Nanobody substitutions against a GIY-YIG nuclease family protein

The target was a GIY-YIG nuclease family protein, or one domain of it: MKTKGTHNYYVYILTNKNKTVLYTGVTNNLKDRLYHHKNPLPFSKAFTAKYKCFYLIHYEHFTEIEQAIKREKQIKGMSRAKKETLISNSNKDWIFLNESI

The starting nanobody (VHH) was: EVQLVESGGGLVQAGGSLRLFCAASGFTMKIYVMAWLRQAPGKRREWVAYIVLLGGTKYADSVRDRFTISRDNAKNTVSLQMNSLKPEDTAIYFCAAVYNFYSPRLLLDPRYAHWGQGTQVTVSS

A model of the two together, with the target as the first chain:
């Protein structure tokens, strides 16, 4: 039996270098998505390109896309304080996880 | 306080199998790279397997295709399945965790890695 299903979905939170801006996203390939956040197309108007939100500080794994989309919406609706608590529960020092995935 | 407790070690005949377990407490292992290290008598400690946050694994050449590392973040445990054991696998096996992992060298550096106390594996010929 596989330890994960045949589908992998991730809800994630990025921050900028100074940890002042947060971005929530969902993807089926976290490594590729992080690469594209850091390497946007020329003239991109994307939020993460504008605010340099390239650093992964939180992720959650799902095997069903509908659960991931629901969770992304839930996180996006949280207050800043609630998002900070969510992140700190598993990543108290807000360490950038990009190299560990 | 970070604690790692290994279990499942013992005496086994060459060609046999053994499964080690490591229970983590005082932290959630979800954001740590987890690993198994070993130290044979008179030799330096070496890493044998590690598993990154999203489940990718790496193995030392000496154990490739014989050992399998896995993690269960919900139970806060990591395990090592050891098959086709050889006398040269005799060692104390340590569970290890590294926060902010960028190189396997960090597993062997006590300034960065947390190690458990170890469990003895002895493989008789």

Numbering runs sequentially along each chain, with no antibody scheme applied. The site combined the target's strand residues Tyr10 and Tyr59, helical Leu30, and the C-terminal stretch around Asn91 to Ile101. Of the binder's three recognition loops, CDR1 lay against target Tyr59, Asn91, Leu97 and Ser100, CDR2 covered a largely hydrophobic patch around target Ile101, and CDR3 reached target Ile95, Glu99 and Ser100.

All structures were predicted, and the binding outcomes were computed from them rather than measured. Each step was compared with the parent sequence, meaning the best design up to that point. Substitutions always refer to the binder.

In step 1, binding was evaluated for Leu54→Tyr, which was predicted to hurt it badly. This CDR2 leucine had nestled among target Tyr10, Leu30, Tyr59 and Ile101, whereas the variant could not be placed reliably. A long, rigid ring with a hydroxyl probably fitted that hydrophobic pocket poorly.

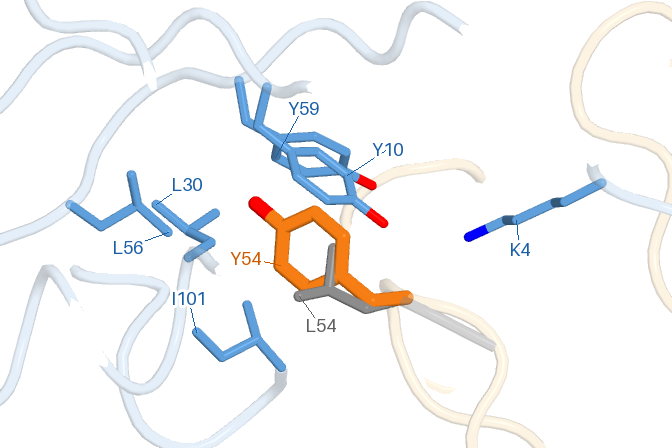
Leu54→Tyr is overlaid on the parent pose, with the old side chain gray, the new one orange, and target residues including Tyr10, Leu30, Tyr59 and Ile101 blue. Each close-up shows one of several predicted models, with close polar atoms joined by dashes; the discussion ignores those that don't recur across predictions.

In step 2, Leu54→Val sharply reduced predicted binding, and again no dependable complex emerged. Valine is hydrophobic but a carbon smaller, so it may have fallen short of the pocket walls that leucine reached.

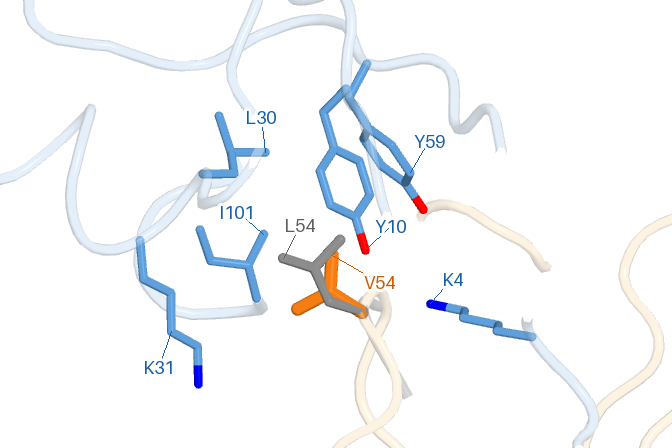
Leu54→Val is overlaid on the parent pose among target Tyr10, Leu30, Tyr59 and Ile101.

When the binder took on Asn100→Gly in step 3, the modelled result was a large loss of binding. This CDR3 asparagine had only grazed target Ile95, Phe96 and Ser100, so its contacts did not explain why the variant lacked a credible pose. Glycine may have made the loop too flexible.

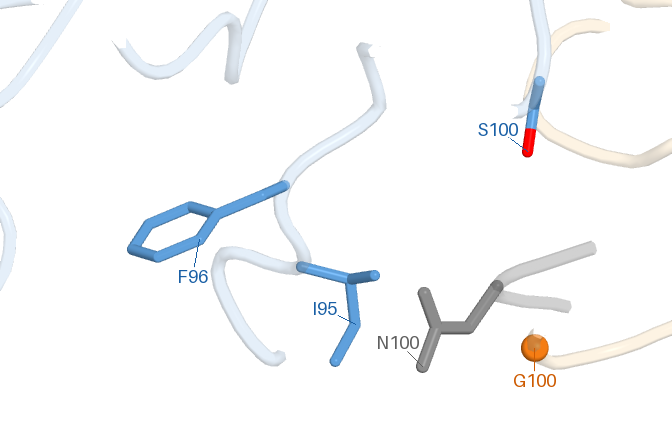
Asn100→Gly is overlaid on the parent pose beside target Ile95, Phe96 and Ser100.

With Val52→Lys in step 4, predicted affinity improved over the parent sequence. In CDR2, valine had touched only target Ile101, while lysine also reached Ser100, probably helped by its longer chain. Binder Phe101 meanwhile traded a backbone hydrogen bond to target Ser100 for contact with Glu99. The lysine was carried forward.

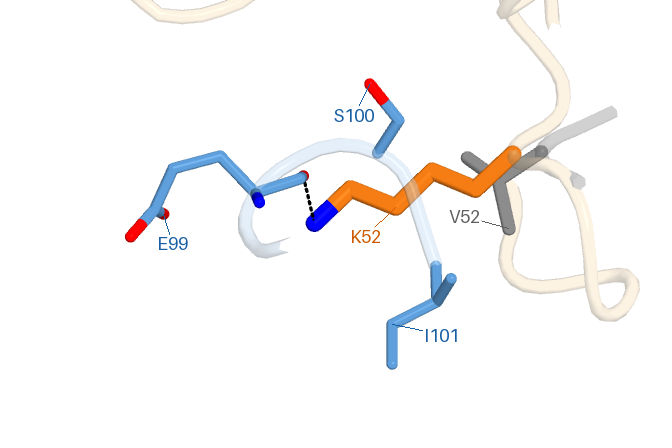
Val52→Lys is shown with target Glu99, Ser100 and Ile101.

Step 5 evaluated Tyr99→Pro with Tyr102→Arg, a CDR3 pair that helped predicted binding. Proline kept the contact with target Ile95, while arginine made no lasting contact where tyrosine had brushed target Glu99. Binder Phe101 left target Glu99 to rest on Ser100 and recovered its hydrogen bond there. Both substitutions were kept, though this step alone could credit neither.

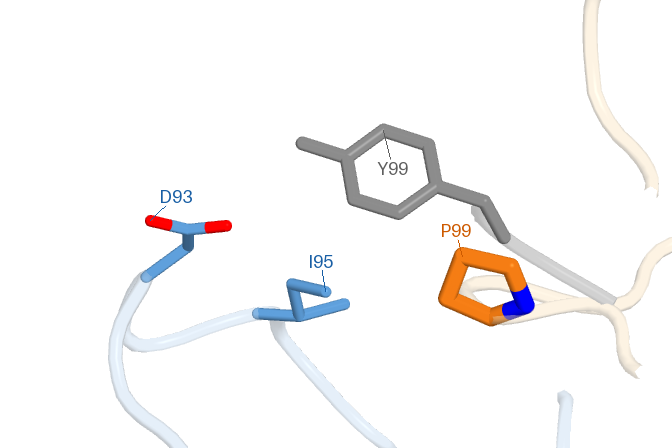
Tyr99→Pro is shown with target Asp93 and Ile95.

In step 6, Val33→Thr with Leu53→Tyr greatly reduced expected binding. Binder Val33 in CDR1 had leaned on target Ser100. Binder Leu53 in CDR2 had sat among target Tyr59, Leu97, Ser100 and Ile101, sharing a main-chain hydrogen bond with Ser100. The variant had no trustworthy placement, perhaps because of added bulk or polarity in this snug region.

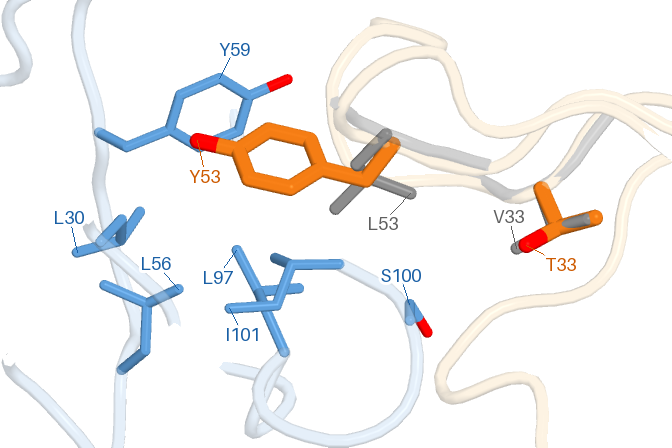
Leu53→Tyr and Val33→Thr are overlaid on the parent pose near target Tyr59, Leu97, Ser100 and Ile101.

When the binder took on Leu54→Ile and Pro99→Lys in step 7, predicted binding hardly changed. Isoleucine held target Tyr10 and Ile101 but let go of Leu30 and Tyr59. Lysine lost proline's contact with target Ile95, and binder Phe101 released target Ser100. An aliphatic residue of leucine's size thus seemed tolerable at binder position 54, at least in this pairing. Neither substitution was kept.

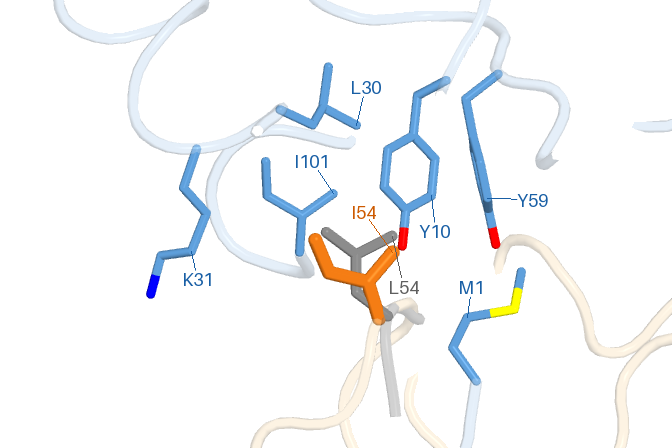
Leu54→Ile is shown with target Tyr10, Leu30, Tyr59 and Ile101.

With Leu53→Ile and Phe101→Asn in step 8, computed affinity fell far below that of the parent sequence. Both original residues had touched and hydrogen-bonded to target Ser100, and the variant's position was uncertain. Branching next to the backbone may have disturbed CDR2, or losing the aromatic ring may have unsettled CDR3.

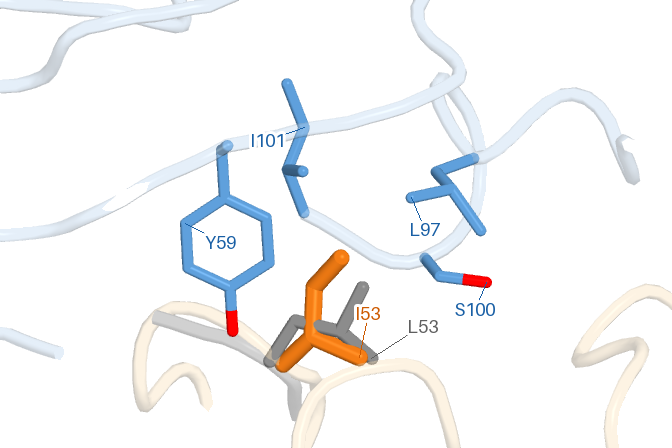
Leu53→Ile is shown with target Tyr59, Leu97, Ser100 and Ile101.

Step 9 evaluated Pro99→Tyr, which neither helped nor hurt predicted binding appreciably. Tyrosine kept target Ile95 and added packing and a hydrogen bond with Asp93, while binder Phe101 lost its packing against target Ser100. Proline stayed. Since this reversal cost little, the gain in step 5 probably owed more to Tyr102→Arg.

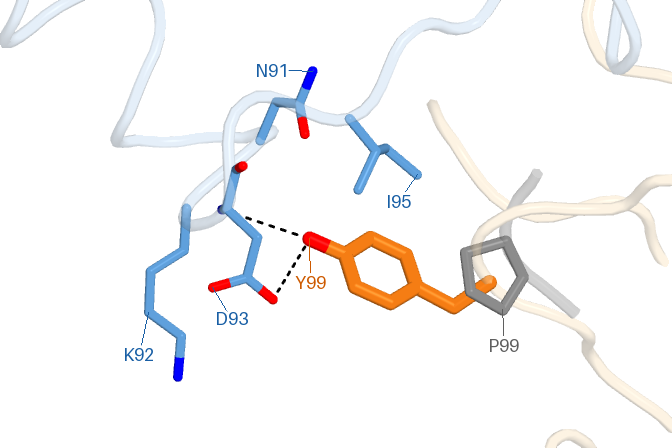
Pro99→Tyr is shown with target Asn91, Lys92, Asp93 and Ile95.

In step 10, Val33→Leu with Leu53→Tyr severely reduced modelled binding. The original residues had both met target Ser100, but the variant yielded no convincing complex. The tyrosine shared with step 6 suggested crowding at binder position 53, although it was never tested alone.

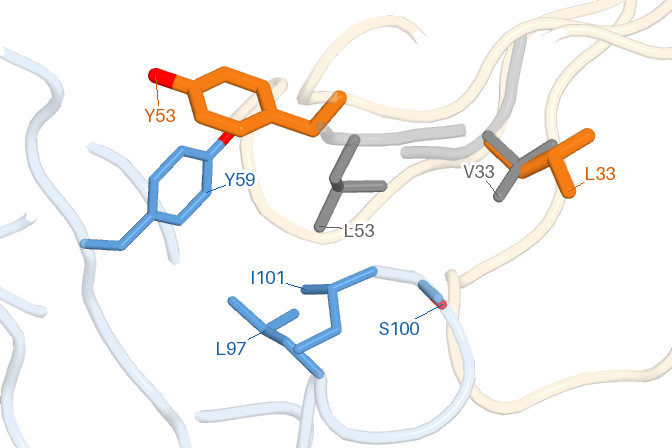
Leu53→Tyr and Val33→Leu are overlaid on the parent pose near target Tyr59, Leu97, Ser100 and Ile101.

When the binder took on Lys30→His in step 11, expected binding stayed about level. The CDR1 histidine still lay against target Tyr59 and bonded to it through the binder backbone, but lysine's side-chain hydrogen bond to the Tyr59 backbone disappeared. That bond apparently mattered little. The parent sequence kept its lysine.

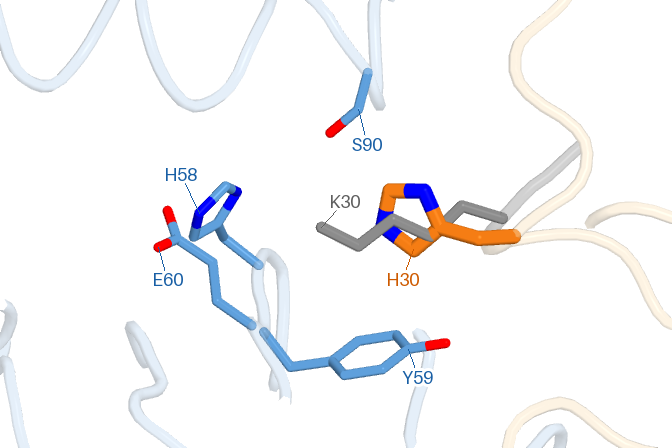
Lys30→His is shown with target His58, Tyr59, Glu60 and Ser90.

With Met29→Phe and Asn100→Arg in step 12, predicted affinity rose above that of the parent sequence. Neither residue at CDR1 position 29 made steady contact, and arginine rested on target Ile95 as asparagine by then did. Elsewhere, binder Thr28 and Lys52 gained hydrogen bonds to the backbones of target Ser90 and Glu99, respectively. Binder Leu53 left target Tyr59, binder Pro99 eased off target Ile95, and binder Phe101 lost its bond to target Ser100. The benefit may therefore have come from the loops resettling. Both substitutions were carried forward, their separate shares unknown.

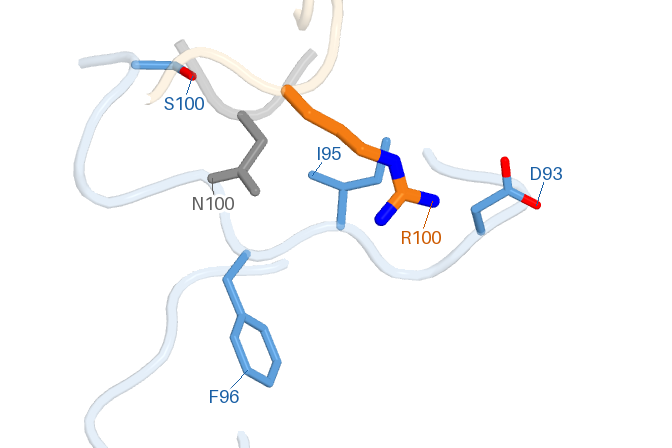
Asn100→Arg is shown with target Asp93, Ile95, Phe96 and Ser100.

Step 13 evaluated Pro99→Leu, which helped predicted binding. Proline had been only skimming target Ile95 and Ser100, whereas leucine settled against Ile95. Restoring hydrophobic packing with a medium-sized side chain plausibly explained the gain, and leucine entered the parent sequence.

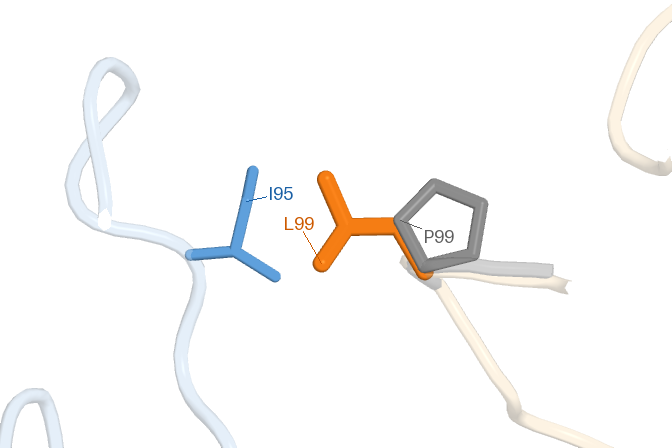
Pro99→Leu is shown with target Ile95.

In step 14, Leu99→Trp with Arg102→Asn strongly reduced computed binding. Tryptophan still met target Ile95, and asparagine, like arginine, only brushed target Glu99, so the contacts left the loss unexplained. The bulky ring and the removal of a positive charge near that glutamate were both possible causes.

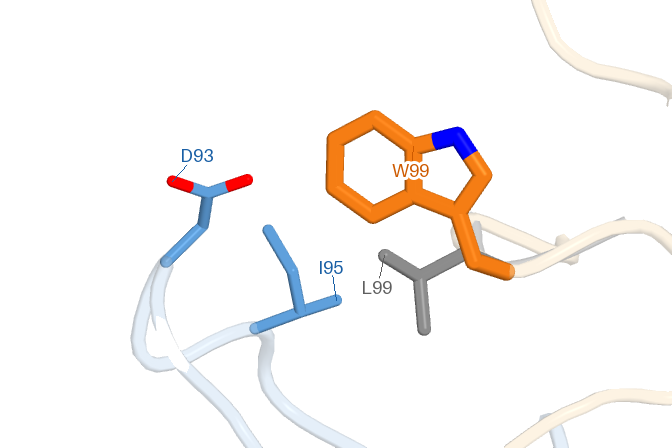
Leu99→Trp is shown with target Asp93 and Ile95.

When CDR1 took on Lys30→Arg and Ile31→His in step 15, the result was a large predicted loss of binding. Arginine stayed on target Tyr59 without lysine's side-chain bond. Isoleucine had touched target Asn91 and Leu97, while histidine touched target Tyr59, Ser90 and Leu97 and bonded to the Ser90 backbone. Binder Leu53 lost target Leu97. Because the lysine bond had seemed dispensable in step 11, the polar histidine was the likelier cause, though arginine could not be excluded.

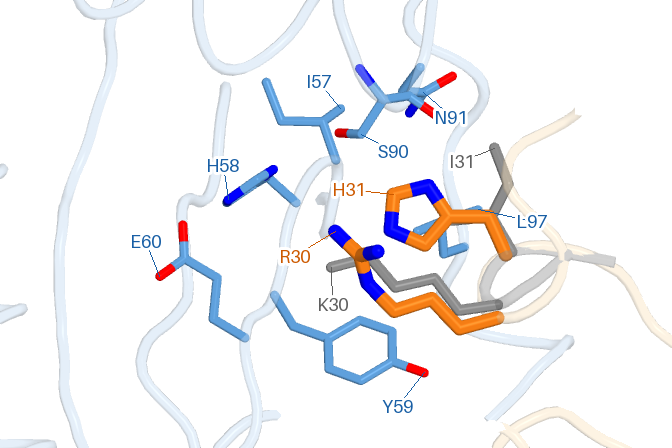
Ile31→His and Lys30→Arg are shown with target Tyr59, Ser90, Asn91 and Leu97.

With Lys52→Arg and Leu54→Gly in step 16, modelled affinity dropped far below that of the parent sequence. Arginine kept target Ile101 and the bond to the Glu99 backbone but lost Ser100. Glycine replaced all of leucine's packing with a backbone hydrogen bond to target Tyr10. Binder Leu99 gained a backbone bond to target Ser100 and binder Arg102 a salt bridge to target Glu99, while binder Thr28 lost its bond to target Ser90. The new polar contacts probably could not make up for an emptied pocket.

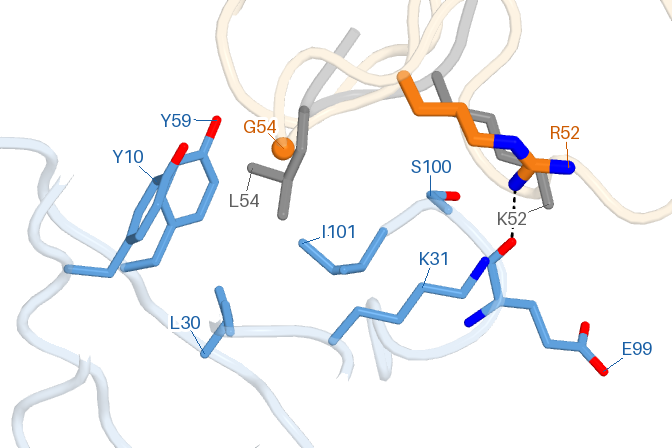
Leu54→Gly and Lys52→Arg are shown with target Tyr10, Leu30, Tyr59, Glu99, Ser100 and Ile101.

Step 17 evaluated Thr28→Leu with Phe101→Arg, which badly hurt predicted binding. In CDR1, leucine still touched target Ser90 but had no hydroxyl to bond to its backbone. In CDR3, arginine only grazed target Glu99 and Ser100, as phenylalanine had, and binder Lys52 lost its bond to target Glu99. The missing hydrogen bonds offered a plausible reason, but neither substitution was isolated.

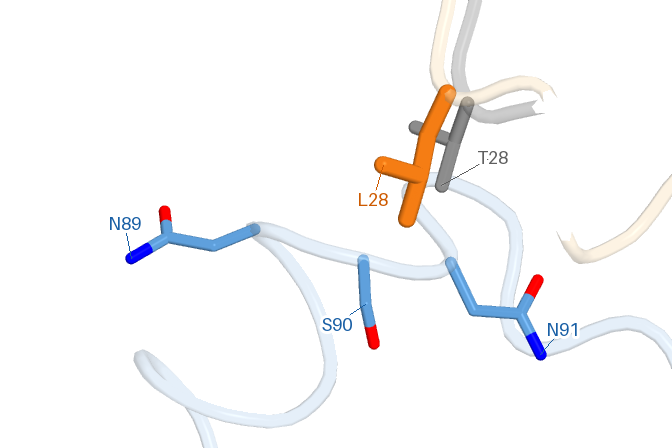
Thr28→Leu is shown with target Asn89, Ser90 and Asn91.

The best design was the one from step 13, differing from the start by Met29→Phe, Val52→Lys, Tyr99→Leu, Asn100→Arg and Tyr102→Arg. Its interface was modelled with confidence, and it was predicted to bind far better than the start.

Its sequence was: EVQLVESGGGLVQAGGSLRLFCAASGFTFKIYVMAWLRQAPGKRREWVAYIKLLGGTKYADSVRDRFTISRDNAKNTVSLQMNSLKPEDTAIYFCAAVLRFRSPRLLLDPRYAHWGQGTQVTVSS

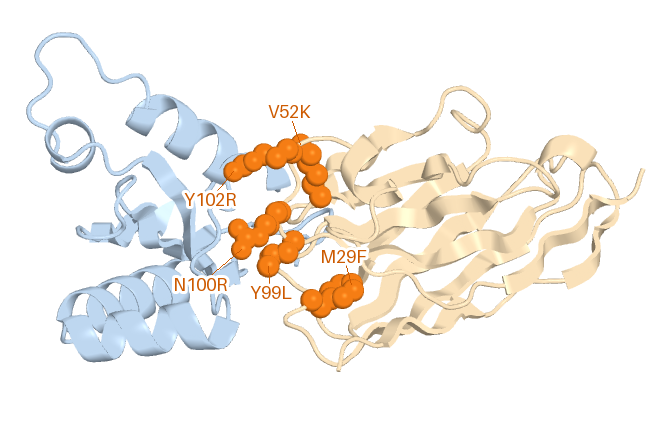
The whole final complex is shown with the target pale blue, the binder pale orange, and side chains that differ from the start as orange spheres.

The predictions favored an aliphatic core in CDR2, with binder Leu54 in the pocket of target Tyr10, Leu30, Tyr59 and Ile101, and binder Leu53 against target Leu97, Ser100 and Ile101. Around it, they favored binder Ile31 on target Leu97, a small Val33 on target Ser100, and Leu99 on target Ile95. At the edges, binder Thr28 and Lys52 supplied hydrogen bonds to the target backbone, and either lysine or histidine at binder position 30 served against target Tyr59. Binder Phe29, Arg100 and Arg102 were favored as members of paired substitutions.

The predictions argued against a much larger or a smaller residue at binder position 54, and against glycine at 100. Less certainly, since these came in pairs, they disfavored tyrosine or isoleucine at binder position 53, histidine at 31, tryptophan at 99, and replacing Thr28 or Phe101. Overall they favored preserving well-fitted hydrophobic packing over exchanging it for extra polar contacts.